Q: The target is a bacterial cytidine deaminase: MLEDPAAPIELINAAAAVRMRAYAPYSKFLVGAAVRADDGSVYAGCNVENSSFGLTICAERNAVAQMAAAGRRRAVEIAITTTGGHAPCGACRQVLSEFSRGLTVWLVDVDSSGKPVSADRTTLEVLLPRQFEFGESE

The starting binder is a nanobody, numbered sequentially along its chain: EVQLVESGGGLVQPGRSLTLSCAASGFTFSNILMGWYRQAPGKQRELVAAIFQDNNSLADSVKGRFTISRDNAKNSIYLQMNSLRPEDTALYYCAAADLRRDGNEQYWGQGTQVTVSS

A: All structures and binding outcomes here are computed predictions, not experimental measurements.

Q: What do Ala97Tyr and Arg101Asp do in the binder's CDR3 loop?

A: Ala97 rests against target Phe53, while Arg101 grazes target Cys89 and Ala91. The pair is predicted to boost binding and is carried forward. Tyr97 reaches both Phe53 and Gly54 of the target, Asp101 stays peripheral, and binder Arg100 gains a hydrogen bond to target His86. The ring may fill space that alanine leaves empty, though neither mutation is tested alone.

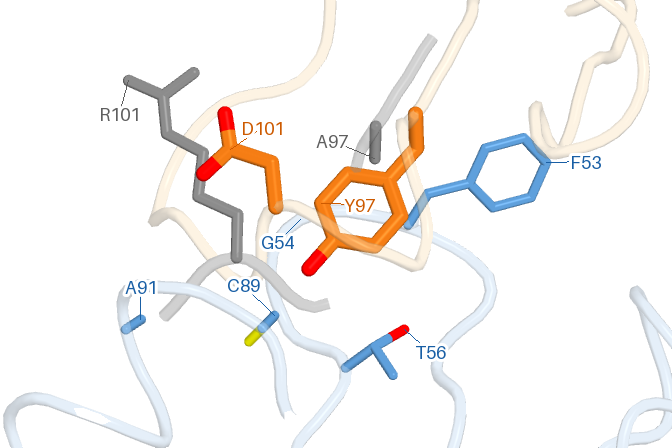
Ala97Tyr and Arg101Asp, with old side chains gray, new ones orange, and target residues including Phe53, Gly54 and Cys89 blue. Each close-up shows one of several predicted models, with close polar atoms joined by dashes; the text goes by what most predictions agree on, which may be fewer bonds.

Q: What about Tyr97Asp with Gly103Asn?

A: Tyr97 covers target Phe53 and Gly54, whereas Gly103 has no consistent partner. This is a far poorer predicted binder than the best design so far, with no reliable placement on the target. Putting a charge where two rings meet is a plausible cause.

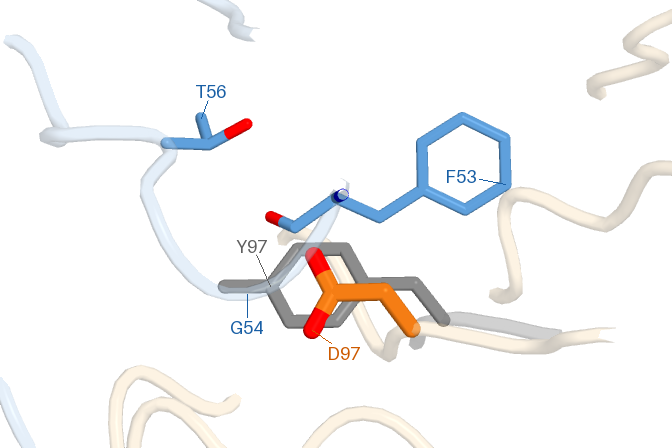
Tyr97Asp beside target Phe53, Gly54 and Thr56.

Q: And two tryptophans, Tyr97Trp and Asp102Trp?

A: Besides the tyrosine on target Phe53, this replaces an aspartate that touches target Cys58 and forms a salt bridge with target Arg61. The modelled interface deteriorates. Trp97 adds target Thr56 to its contacts and Trp102 lies against target Gly90, but the added bulk may not compensate for the lost charge pair.

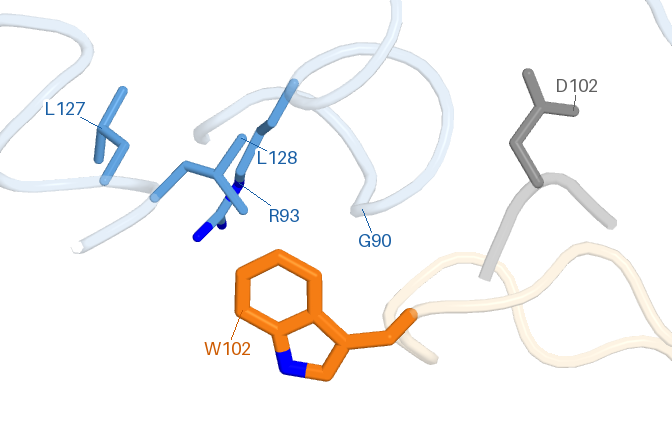
Asp102Trp with target Gly90, Arg93, Leu127 and Leu128.

Q: How do Leu33Tyr in CDR1 and Asn55Glu in CDR2 fare?

A: Leu33 nestles among target Tyr26, Ser27 and Phe53, and Asn55 leans on target Lys28. The calculation strongly disfavors the design and yields no trustworthy binding arrangement. Glutamate might seem suited to a neighboring lysine, but tyrosine may be too large for the leucine's niche.

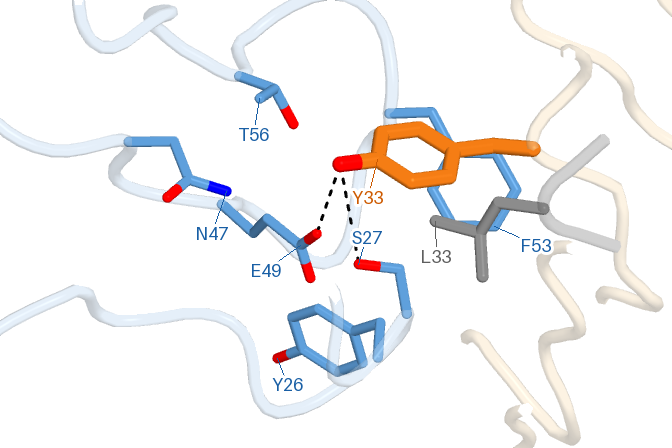
Leu33Tyr among target residues including Tyr26, Ser27 and Phe53.

Q: What happens with Met34Trp, Phe52Leu, Ser57Leu and Gly103His?

A: Phe52 sits against target Ser27 and Phe29. Met34 only skims target Phe53, Ser57 skims target Pro25, Tyr26 and Lys28, and Gly103 has no stable contact. The design is far inferior by the score. Leu57 settles onto Pro25 and Tyr26, but Leu52 loses Phe29. Binder Ala50 also loses target Phe53, and binder Arg100 its bond to target His86. Removing the ring at 52 may contribute, though four mutations blur the cause.

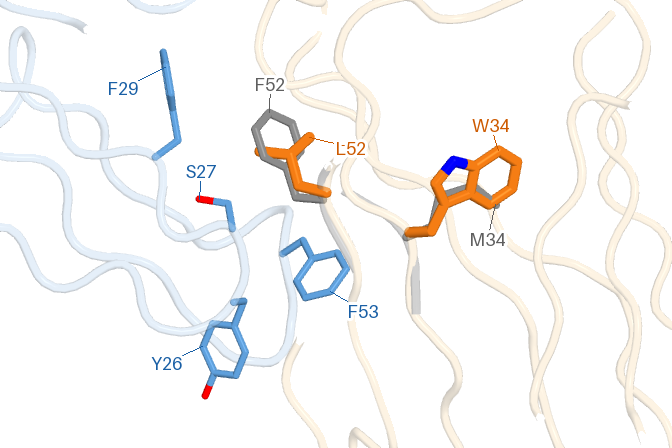
Phe52Leu and Met34Trp with target Tyr26, Ser27, Phe29 and Phe53.

Q: What of Tyr97Gly with Gln106Met?

A: Both original residues contact target Phe53, and Gln106 hydrogen-bonds to the backbone there and at target Gly54. The mutations are predicted to diminish binding. Gly97 hardly reaches Phe53, while Met106 keeps the packing without the hydrogen bonds. Either loss could matter.

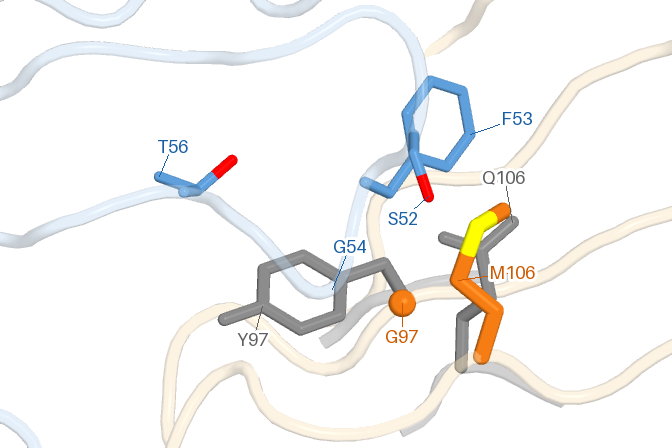
Gln106Met and Tyr97Gly near target Ser52, Phe53, Gly54 and Thr56.

Q: How about Ile32Ala, Asn56Thr, Asp102Gly and Asn104Gly together?

A: Ile32 has no regular partner, the Asn56 backbone bonds to target Lys28, Asp102 pairs with target Arg61, and Asn104 brushes target Gly54. The modelled interface improves, making this the best design so far, with all four mutations kept.

Thr56 preserves the backbone bond. Gly102 trades the salt bridge for a backbone hydrogen bond with target Gly90, and Gly104 grazes target Cys89 and Ala91. Binder Asn55 and Arg100 gain bonds to the target backbone at Ser27 and Ala87, respectively, although Arg100 releases target His86. The glycines may let CDR3 bend closer to the target.

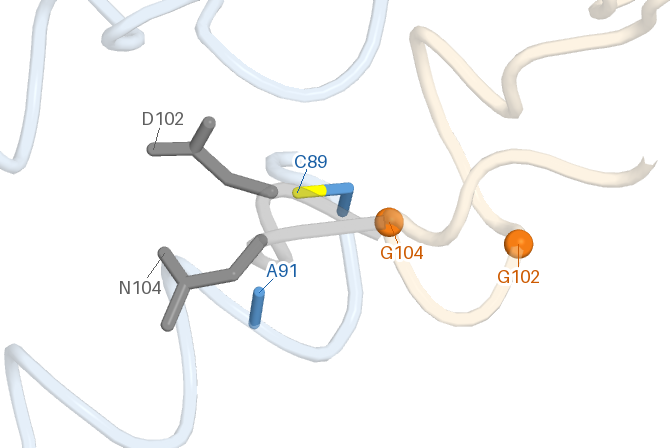
Asp102Gly and Asn104Gly with target Cys89 and Ala91.

Q: From there, what do Thr56Val, Tyr97His, Gly103Lys and Gly104Tyr do?

A: Thr56 and Gly103 bond through their backbones to target Lys28 and Ala91, respectively. Tyr97 now covers target Phe53, Gly54 and Thr56, and Gly104 makes only glancing contacts. Predicted binding falls sharply, and no dependable complex emerges. Large side chains may crowd the glycine-rich loop, and histidine offers Phe53 a smaller, more polar ring.

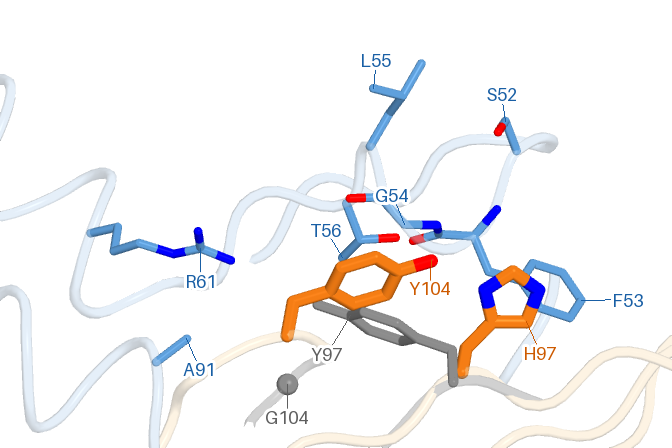
Tyr97His and Gly104Tyr with target residues including Phe53, Gly54, Arg61 and Ala91.

Q: And Ala50Phe with Gly102His?

A: Ala50 is tucked against target Tyr26 and Phe53, and Gly102 bonds to the backbone of target Gly90. The result is a much poorer predicted binder whose position on the target is uncertain. Both sites may simply lack room for a ring.

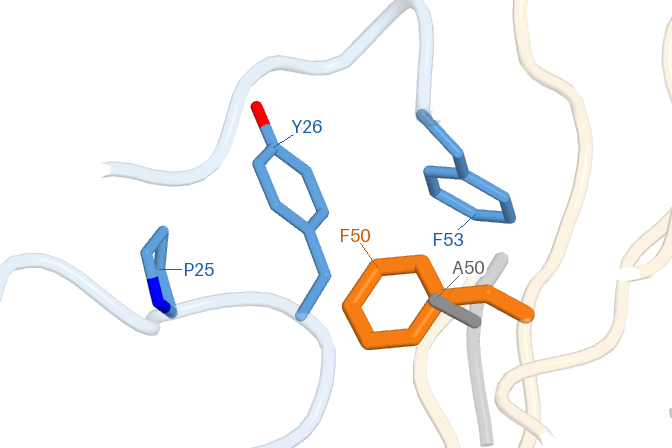
Ala50Phe beside target Pro25, Tyr26 and Phe53.

Q: What comes of Arg100Tyr and Gly103Ser?

A: Arg100 lies against target Phe29, His86 and Pro88, forms a salt bridge with target Glu60, and bonds to the backbone of target Ala87. Gly103 bonds to target Ala91. Predicted binding is about unchanged, so the best design so far stands.

Tyr100 retains only Phe29 and His86, and Ser103 just brushes Ala91. Hydrogen bonds from binder Tyr37 to target Phe53 and from binder Gly102 to target Gly90 also disappear. The contacts do not explain why these losses cost so little.

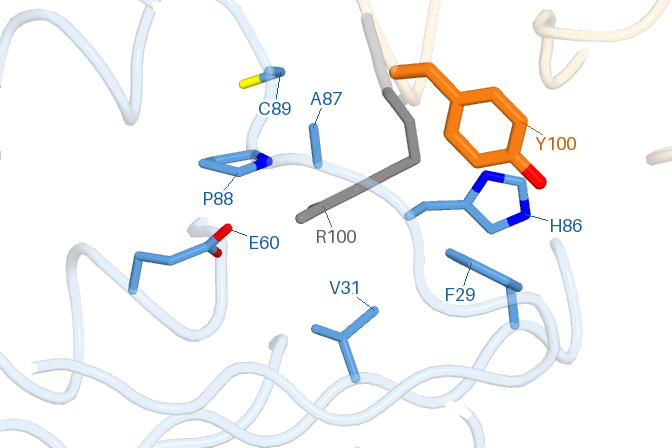
Arg100Tyr with target residues including Phe29, Glu60 and His86.

Q: What if Leu33Tyr is paired with Gly103Asp?

A: Leu33 contacts target Tyr26, Ser27 and Phe53, and Gly103 has its backbone bond with target Ala91. The design is heavily disfavored by the calculation and cannot be placed with confidence. Both designs containing Tyr33 fare this way, which suggests crowding, although each carries a second mutation.

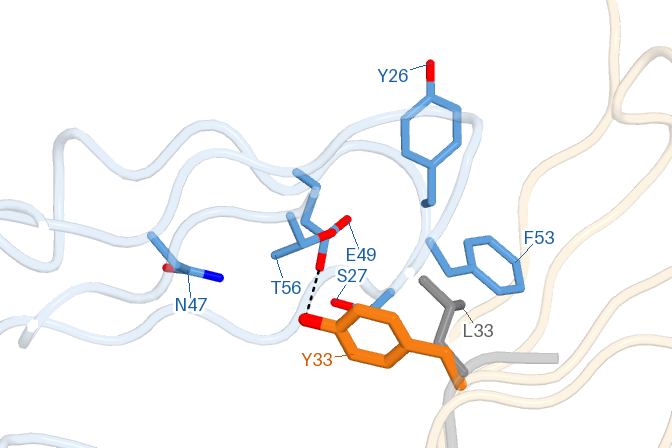
Leu33Tyr with nearby target residues including Tyr26, Glu49 and Phe53.

Q: How does the binder respond to Gly35Phe and Gly102Thr?

A: Gly35 lies at the edge of target Phe53, and Gly102 bonds to target Gly90. The pair is predicted to diminish binding greatly, leaving no credible arrangement to inspect. Phenylalanine could obstruct the space around Phe53, or branched threonine could restrict a bend that glycine allows.

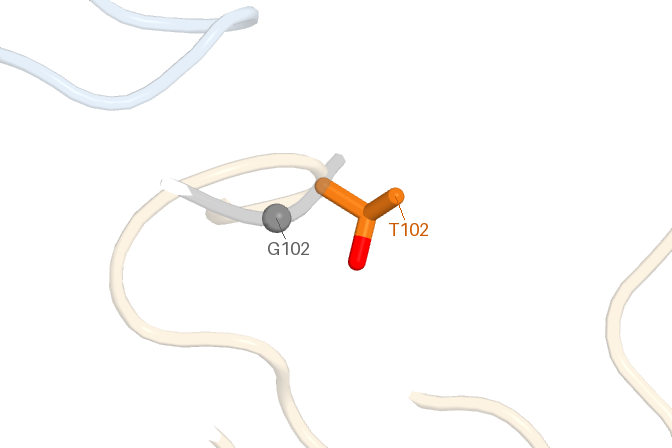
Gly102Thr, with no target residue near enough to be drawn.

Q: And Leu33Thr with Gly35Asp?

A: Leu33 meets target Tyr26, Ser27 and Phe53, and Gly35 lightly touches that last ring. The modelled interface deteriorates severely. The binder sits differently, with Thr33 against target Met20 and Asp35 lacking a steady partner. Polarity and charge probably suit the original aromatic patch poorly.

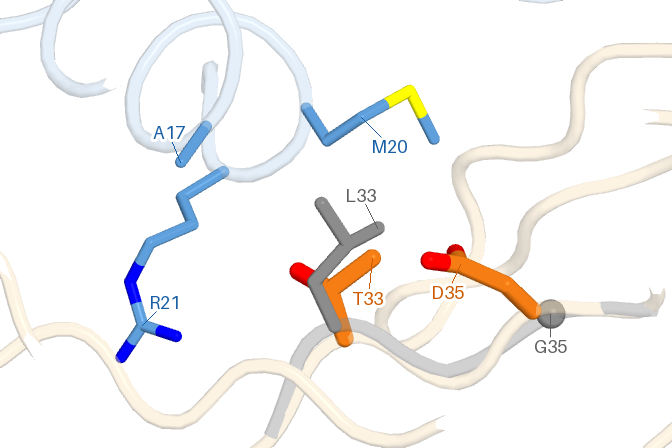
Leu33Thr and Gly35Asp with target Ala17, Met20 and Arg21.

Q: What is the effect of Asn31Ser with Gly103Ser?

A: Asn31 makes no lasting contact, while Gly103 bonds to target Ala91. This is a better predicted binder and becomes the best design so far. Ser31 also lacks a partner and Ser103 only grazes Ala91, but binder Arg100, Asp101 and Gly102 gain backbone hydrogen bonds to target Gly90, Ala91 and Arg61, respectively.

In exchange, binder Tyr37 and Arg100 lose their bonds to target Phe53 and Ala87, and binder Tyr97 leaves target Thr56. A rearranged loop may explain the gain, but Gly103Ser brings none alongside Arg100Tyr, so it cannot take sole credit.

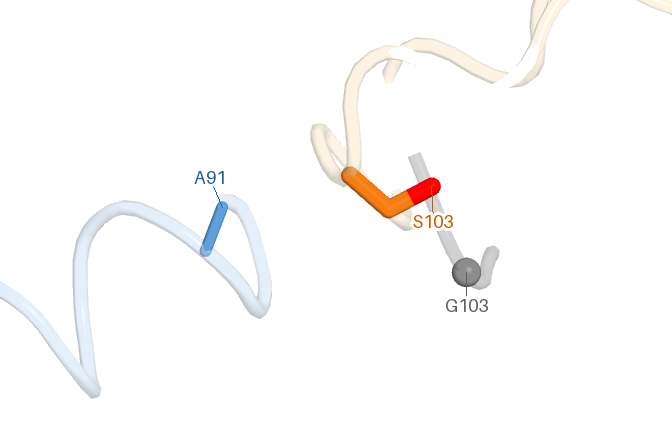
Gly103Ser beside target Ala91.

Q: What about Leu58Tyr, Asp101Arg, Gly104Asn and Gln106Met?

A: Leu58 has no settled contact, and Gly104 skims target Gly54. Asp101 makes backbone bonds with target Gly90 and Ala91, and Gln106 bonds to the backbone of target Phe53 and Gly54. The design is inferior by the score. Arg101 keeps only the Ala91 bond, while Tyr58 and Asn104 add no contacts. Met106 lies along target Ser52, Phe53 and Gly54, and binder Tyr37 gains packing with target Ser51. As with the earlier Met106 design, lost hydrogen bonds are a likely cost.

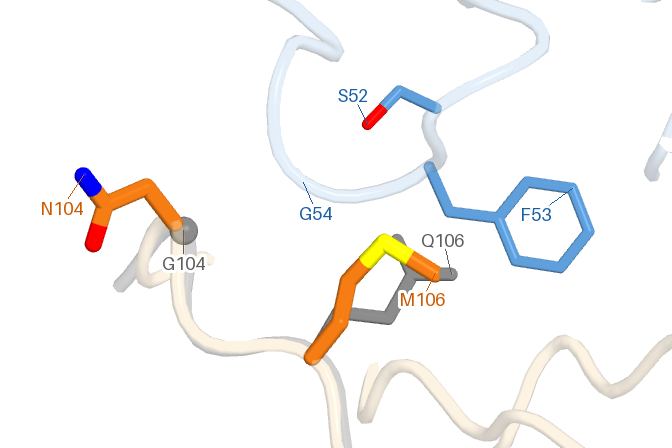
Gln106Met and Gly104Asn with target Ser52, Phe53 and Gly54.

Q: Which design is best overall?

A: The one carrying Asn31Ser, Ile32Ala, Asn56Thr, Ala97Tyr, Arg101Asp, Asp102Gly, Gly103Ser and Asn104Gly. It is a far better predicted binder than the start, with moderate confidence in its modelled interface.

Its sequence is: EVQLVESGGGLVQPGRSLTLSCAASGFTFSSALMGWYRQAPGKQRELVAAIFQDNTSLADSVKGRFTISRDNAKNSIYLQMNSLRPEDTALYYCAAYDLRDGSGEQYWGQGTQVTVSS

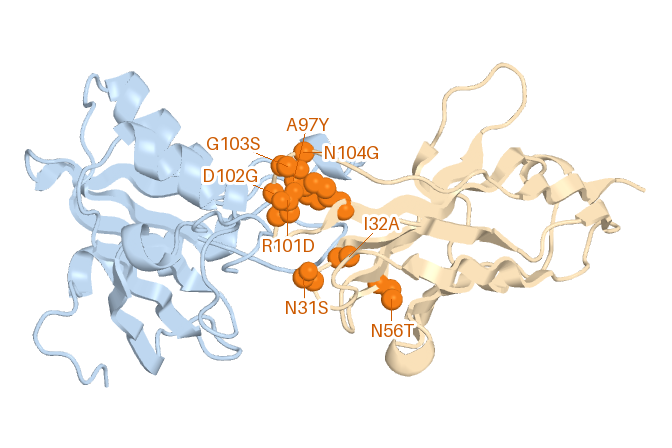
The whole final complex, with the target pale blue, the binder pale orange, and side chains that differ from the start as orange spheres.

Q: What does this target want from a binder?

A: The predictions favor a close fit around target Tyr26 and Phe53. Binder Leu33, Leu47 and small Ala50 offer both rings nonpolar surface, while Tyr37 and Tyr97 add aromatic contact with Phe53. Binder Tyr37 and Gln106 hydrogen-bond to the nearby target backbone. In CDR2, aromatic Phe52 meets target Ser27 and Phe29, and Asn55 and the Thr56 backbone engage target Lys28.

They also favor small residues at binder positions 102 to 104, with the backbone of 100 to 102 bonding to target Gly90, Ala91 and Arg61. The salt bridges appear dispensable.

They disfavor designs with rings at binder positions 33, 35, 50 or 102, negative charge beside target Phe53, or replacements for binder Phe52, Tyr97 or Gln106. Because the mutations always come in groups, each of these preferences remains an inference.